# Editing a minibinder against a rubrerythrin domain

The target was a rubrerythrin diiron-binding domain-containing protein from Candidatus Cloacimonadota, or possibly one domain of it: MDKKEELMVLAITEEIKAQKLYRKLHEIVDSEAAKGIFLRLIKIEELHEHKIKKLLNKEFPDHNYKFIPDEEYQAELNLKLNSPEDVYGFAIAKEQKAEALYTKLAIATDEQDIKDMLLMFAEDEKNHQEILEDEILRLSGILTWFDGDELTGLMEH

The starting design was a minibinder of 81 residues: NIEDIIEEQIEEVVSRIIELLGNDDNDEGAIKSIIFFLFIVIREKDDADNEEDIEDIIEDLEVIQDILEFFLADVDERRRR

The two are predicted to dock like this:
Amino acid sequence: MDKKEELMVLAITEEIKAQKLYRKLHEIVDSEAAKGIFLRLIKIEELHEHKIKKLLNKEFPDHNYKFIPDEEYQAELNLKLNSPEDVYGFAIAKEQKAEALYTKLAIATDEQDIKDMLLMFAEDEKNHQEILEDEILRLSGILTWFDGDELTGLMEH
Amino acid sequence: NIEDIIEEQIEEVVSRIIELLGNDDNDEGAIKSIIFFLFIVIREKDDADNEEDIEDIIEDLEVIQDILEFFLADVDERRRR
């Protein structure tokens, strides 16, 4: 398999996995604001998947990769991801991997317009990481807020 | 004709982008990415020379438009809060 073809297949696979992860987050979070965040992330990942699939088909028209559902991945999500905190860490790691894949693809790409698009995809994944990091800080602030009220009672004794 | 259909789709996409830019302070990165995709689609339109290329362009514009409609609906929902 050509190295560029391999990177495209990996990138498409990671986009599909990220979308499934964000759909799970959408299901388990209670906040409507957080639900909206994950739906918007899904839309951008869908755009990435769409465009990389078209590039794969155009550059490697004889490929026969089908991108069928990964049952092992789905089972992993159901077993390991039981709280929002756990899922945010996992999601950040996936965005970091996706950023690296798009950067490697851009390096392997000679046409400047396509290279620039792939670098923009890498920037999108970095922005998604920042969004997820902000969500972690918001959860930490919520926990500190509740803990402060309860702990203040102890300190007054 | 097909050129007119594509031009109308591009005009509608541009109109949606302008509307979104005026109303969505939180999605600047996503909007920039969508604008970049549109530029790629426009360049592909200039290079298009068969029916498959034209179908690909229309499909890309429909994907972009669907995403923009989603973001605009989401902005409206956030404002009611």

The site was largely helical. Its hydrophobic residues, including I44, L47, M117, M120 and F121, lay among basic ones (R40, K43, K51, K54) and acidic ones (D113, D124). The binder met this surface mainly through its second and third helices. Every structure and outcome here was computed, and none was measured.

## Along the two contact helices

Trial 1 changed A to I at position 30 and E to R at position 59, and predicted binding was weaker than at the start. Binder A30 had rested against target I44, whereas I30 only grazed target R40. Binder R59 leaned on target H50, but the binder shifted and its I34 also left target I44.

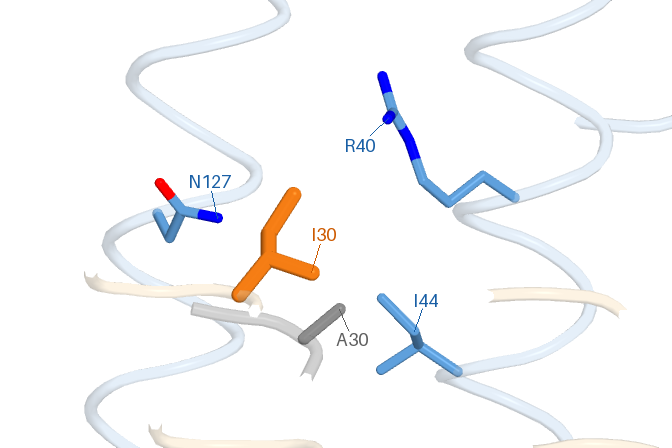
A to I at position 30 near target R40, I44 and N127, with the old side chain gray, the new one orange and target residues blue. Dashes in these pictures mark polar contacts in a single prediction; the description keeps to bonds found in a majority of the models.

Trial 2 paired R to Q at position 43 with F to H at position 71. Predicted affinity decreased. The original residues had supplied a salt bridge to target D113 and packing against target R40 and K43. The variant could not be placed reliably, leaving its contacts unknown.

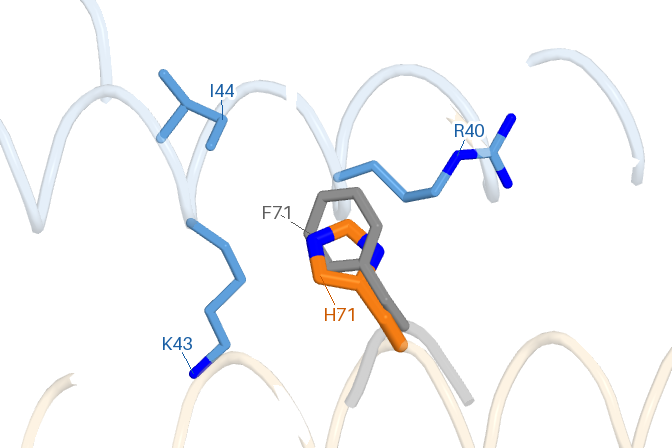
F to H at position 71, beside target R40, K43 and I44.

With F to K at position 36 and D to A at position 60, trial 3 was expected to be a much weaker binder. Binder F36 had covered target D116 and M120, while D60 had bonded to target H50, K51 and K54. Either loss could have mattered, but the new binding geometry was too uncertain to interpret.

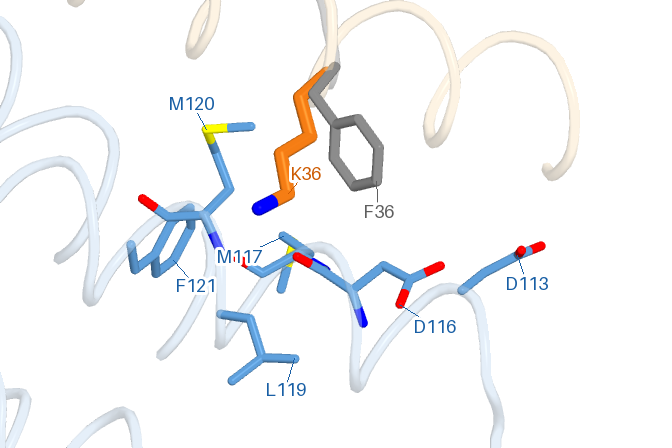
F to K at position 36, overlaid on the earlier pose near target D116, M117 and M120.

Trial 4 made I to L at position 67 and F to S at position 71, weakening predicted binding. Binder L67 touched target I44 instead of L47, and the small serine hardly reached target R40, where the ring had packed. The binder moved, taking its A30 and I34 off target I44.

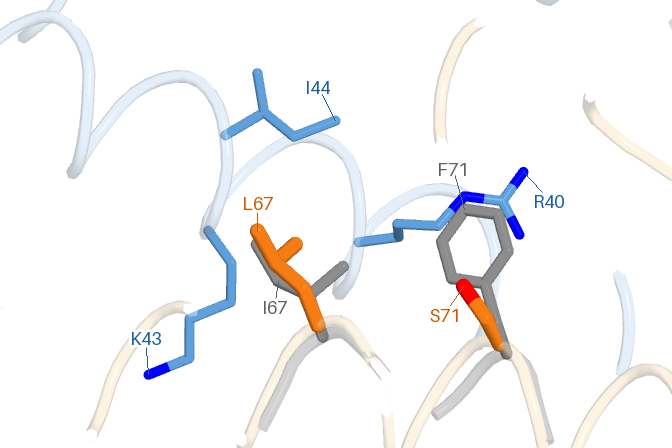
I to L at position 67 and F to S at position 71 near target R40, K43 and I44, with the old binder overlaid on the new pose.

In trial 5, I to F at position 40 and V to F at position 63 increased predicted affinity. Binder I40 had only brushed target D113, but F40 reached target K51, D113, I114 and M117. Binder F63 kept valine's contact with target H50 and added E46 and L47. The larger rings plausibly covered surface that the branched side chains could not reach. This became the running best.

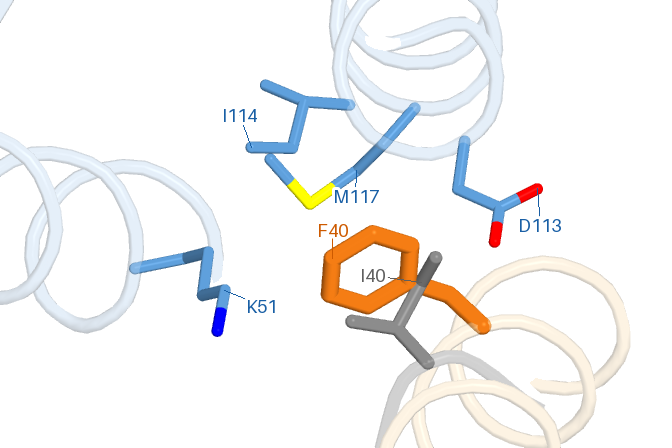
I to F at position 40, among target K51, D113, I114 and M117.

## Around target I44, H50 and M117

Trial 6 introduced S to N at position 33 and F to Q at position 63, and predicted binding was far weaker. Binder N33 preserved serine's hydrogen bond to target D124 while pressing against that residue. Binder Q63 retained target H50 but lost E46 and L47. Crowding at one position or lost packing at the other might explain the drop.

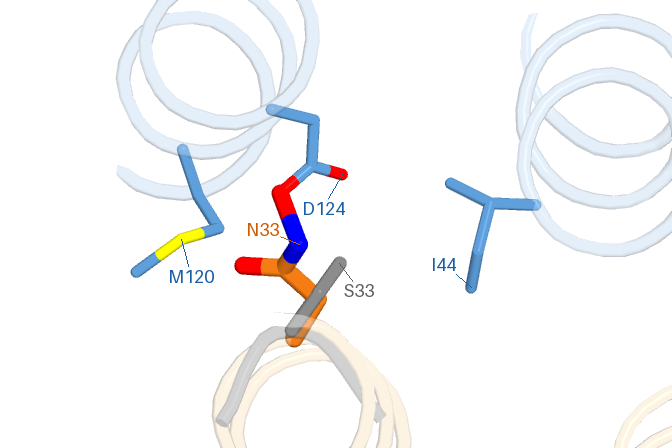
S to N at position 33, with target I44, M120 and D124.

Trial 7, F to L at position 36 with F to N at position 71, lowered predicted affinity. Binder L36 still met target M120, and N71 hydrogen-bonded to target R40 but left target K43. The binder also shifted. All the replacements for F71 had accompanied weaker predictions, suggesting that its broad nonpolar ring suited the long carbon stems of these basic residues.

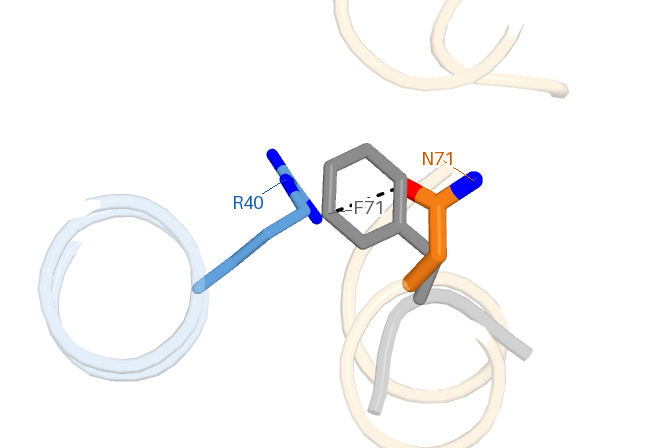
F to N at position 71 beside target R40, with the old binder overlaid on the new pose.

Trial 8 combined D to N at position 27 with F to V at position 63, leaving predicted binding about the same. Binder N27 replaced a salt bridge to target R40 with a hydrogen bond, and V63 touched only target H50. The ring at position 63 thus seemed dispensable, at least alongside N27.

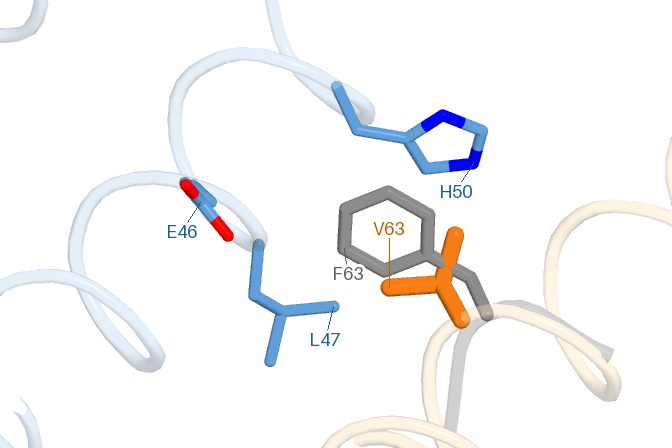
F to V at position 63, facing target E46, L47 and H50.

After A to M at position 30 and E to P at position 59 in trial 9, predicted affinity hardly moved. Methionine extended beyond target I44 to R40 and L41, while proline gave up glutamate's contacts with target H50 and K54. Gains and losses may have cancelled.

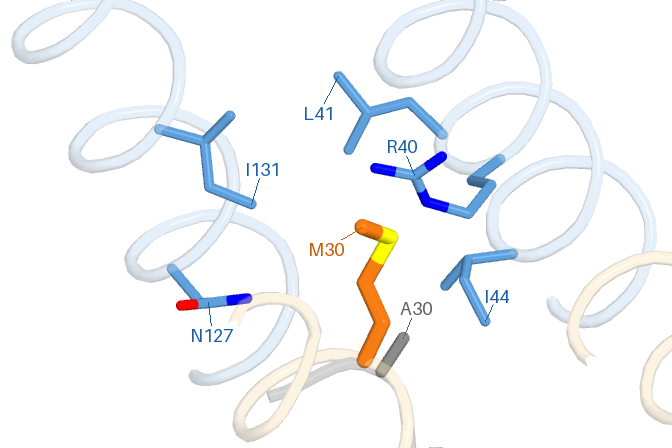
A to M at position 30, near target R40, L41 and I44.

Trial 10 changed G to N at position 29 and F to E at position 63, again with similar predicted binding. Binder N29 settled against target N127. Binder E63 still lay against target L47 and H50, despite the like charge of nearby target E46. This tolerance at position 63 cast suspicion on binder N33 in trial 6, without isolating it.

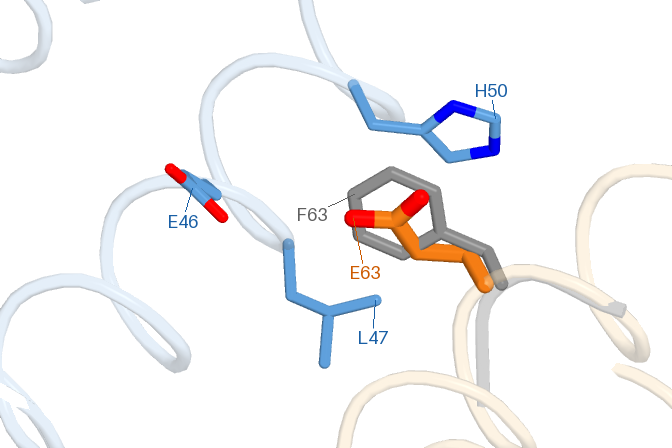
F to E at position 63, beside target E46, L47 and H50.

In trial 11, A to T at position 30 and F to I at position 40 left predicted affinity essentially unchanged. Threonine kept alanine's contact with target I44, while isoleucine merely skimmed target D113 and M117. The contacts did not explain why losing the ring's packing cost so little.

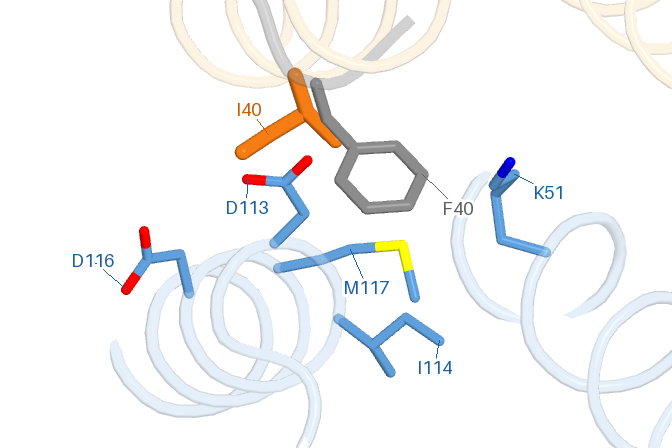
F to I at position 40, with target K51, D113, I114 and M117.

Trial 12 carried F to L at position 40 and R to M at position 43, and was expected to be a weaker binder. Leucine held target D113 and M117 but missed K51 and I114. Methionine lost arginine's salt bridge to target D113. Since isoleucine had been tolerated at position 40, the missing charge was the likelier cause.

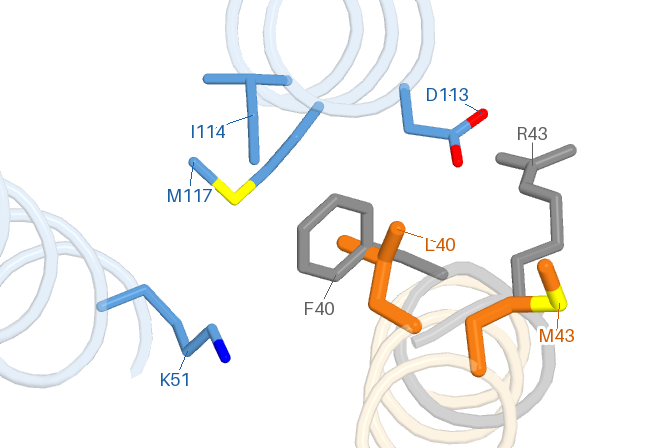
F to L at position 40 and R to M at position 43, near target K51, D113, I114 and M117.

## The ends of the second helix and their neighbors

Trial 13 joined A to T at position 30 with D to K at position 47. Predicted binding was stronger, and both edits entered the running best. Binder T30 stayed on target I44. Binder D47 had placed a negative charge near target D113, whereas K47 formed salt bridges with target E111 and D113. Turning repulsion into attraction probably helped, though a contribution from threonine could not be excluded.

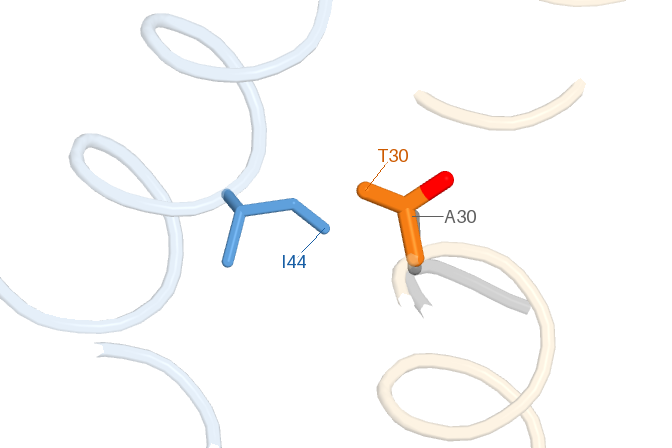
A to T at position 30, against target I44.

Trial 14 made D to K at position 27 and E to D at position 59, and predicted affinity increased. Binder K27 had no lasting partner, but its neighbor E28 took up a salt bridge to target R40, a backbone hydrogen bond with target N127 and packing against target I131. Binder D59 kept the bridge to target K54 and added a hydrogen bond to target H50. Either edit could have helped, and both were carried forward.

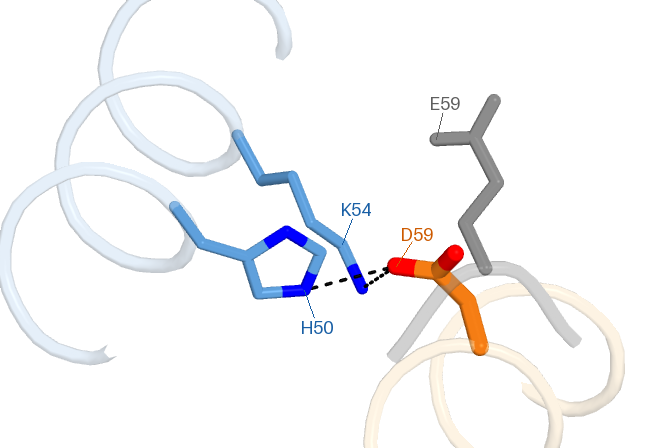
E to D at position 59, with target H50 and K54.

## The middle of the second helix

In trial 15, G to K at position 29 and F to Y at position 37 weakened predicted binding. Binder K29 gained a salt bridge to target E130, and Y37 kept phenylalanine's contacts with target L47, K51, M117 and F121. However, binder E28 lost target N127 and I131. Replacing flexible glycine may have disturbed the loop, or tyrosine's hydroxyl may have suited its greasy surroundings poorly.

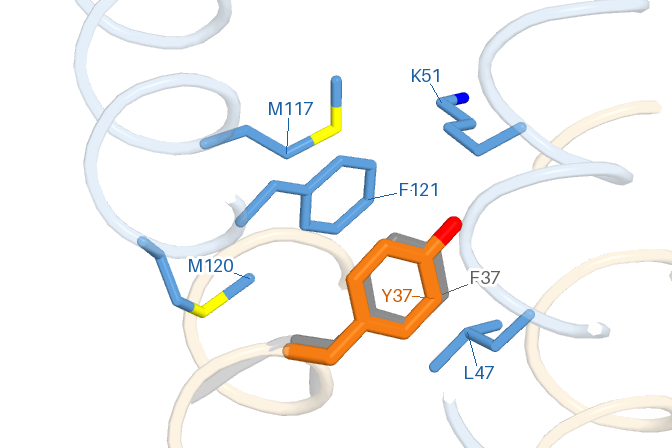
F to Y at position 37, among target L47, K51, M117 and F121.

Trial 16 changed T to I at position 30 and F to R at position 37, and predicted affinity fell sharply. Isoleucine added contacts with target L41 and I131. Arginine bonded to target H48 and D124 but left K51 and M117, and binder E28 lost its hold on the target. Placing a charge among hydrophobic residues may have cost more than the new bonds returned.

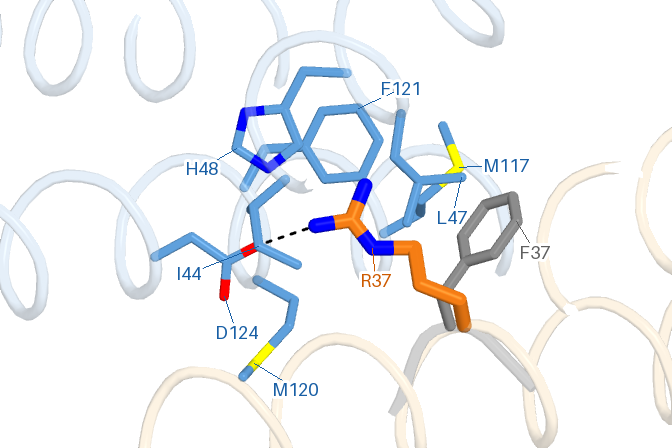
F to R at position 37, near target L47, H48, F121 and D124.

## The edges of the site

With S to K at position 15 and D to E at position 53, trial 17 roughly matched the running best in predicted binding. Binder position 15 had no stable target contact in either form. Binder E53 lost aspartate's salt bridge to target K58, suggesting that this pairing contributed little.

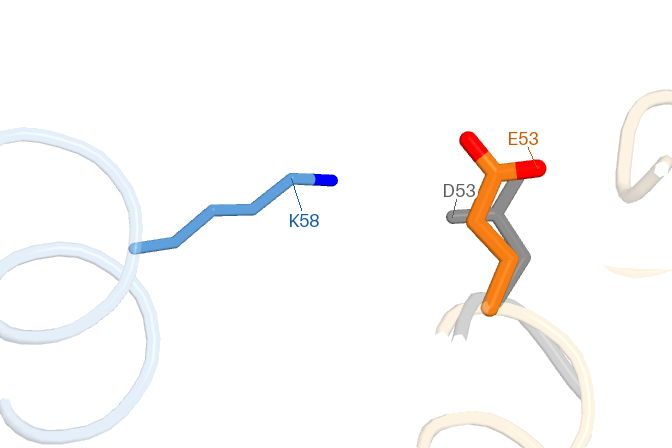
D to E at position 53, beside target K58.

Trial 18 paired K to N at position 27 with E to R at position 28, and predicted binding was weaker. Binder N27 gained a hydrogen bond to target R40, but R28 lost glutamate's contacts with target R40, N127 and I131. Reversing a charge beside a target arginine was a plausible cause.

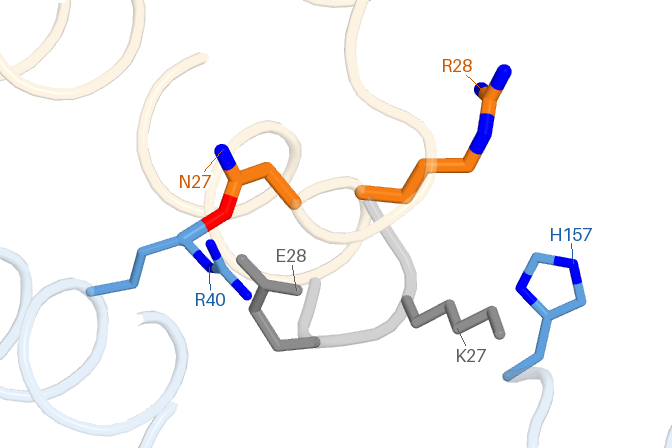
E to R at position 28 and K to N at position 27 with target R40 and H157, the old binder overlaid on the new pose.

## The whole interface

The overall best came from trial 14 and was expected to be a far stronger binder than the start. It carried F40 and F63, then T30 and K47, then K27 and D59.

Its sequence was: NIEDIIEEQIEEVVSRIIELLGNDDNKEGTIKSIIFFLFFVIREKDKADNEEDIEDIIDDLEFIQDILEFFLADVDERRRR

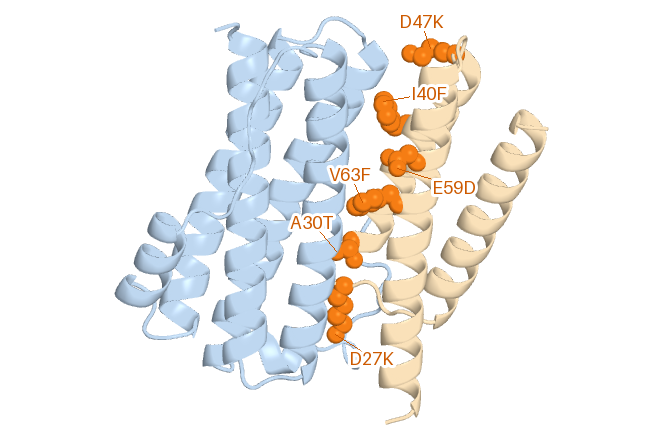
The final complex, with the target pale blue, the binder pale orange and side chains that differ from the start as orange spheres.

The predictions favored a binder with an aromatic face: F36 on target M120, F37 among target L47, M117 and F121, and F71 along target R40 and K43. Binder F40 and F63 extended that face and helped as a pair, although each could be reverted alongside another edit with little change. Small binder residues suited the surface near target I44 and D124, with threonine at position 30 and serine at 33.

Around that face, the predictions favored complementary charges. Basic binder residues at 43 and 47 suited the acidic patch at target E111 and D113. Acidic binder residues suited position 28, beside target R40, and positions 56, 59 and 60, facing the stretch from target H50 to K54.

Because edits came in pairs, individual preferences remained inferences. With that caveat, the predictions argued against positive charge at binder positions 28, 36 and 37, polar replacements for F71, and a larger side chain at 33. They also favored preserving existing contacts, since a new hydrogen bond or salt bridge often failed to make up for what was lost.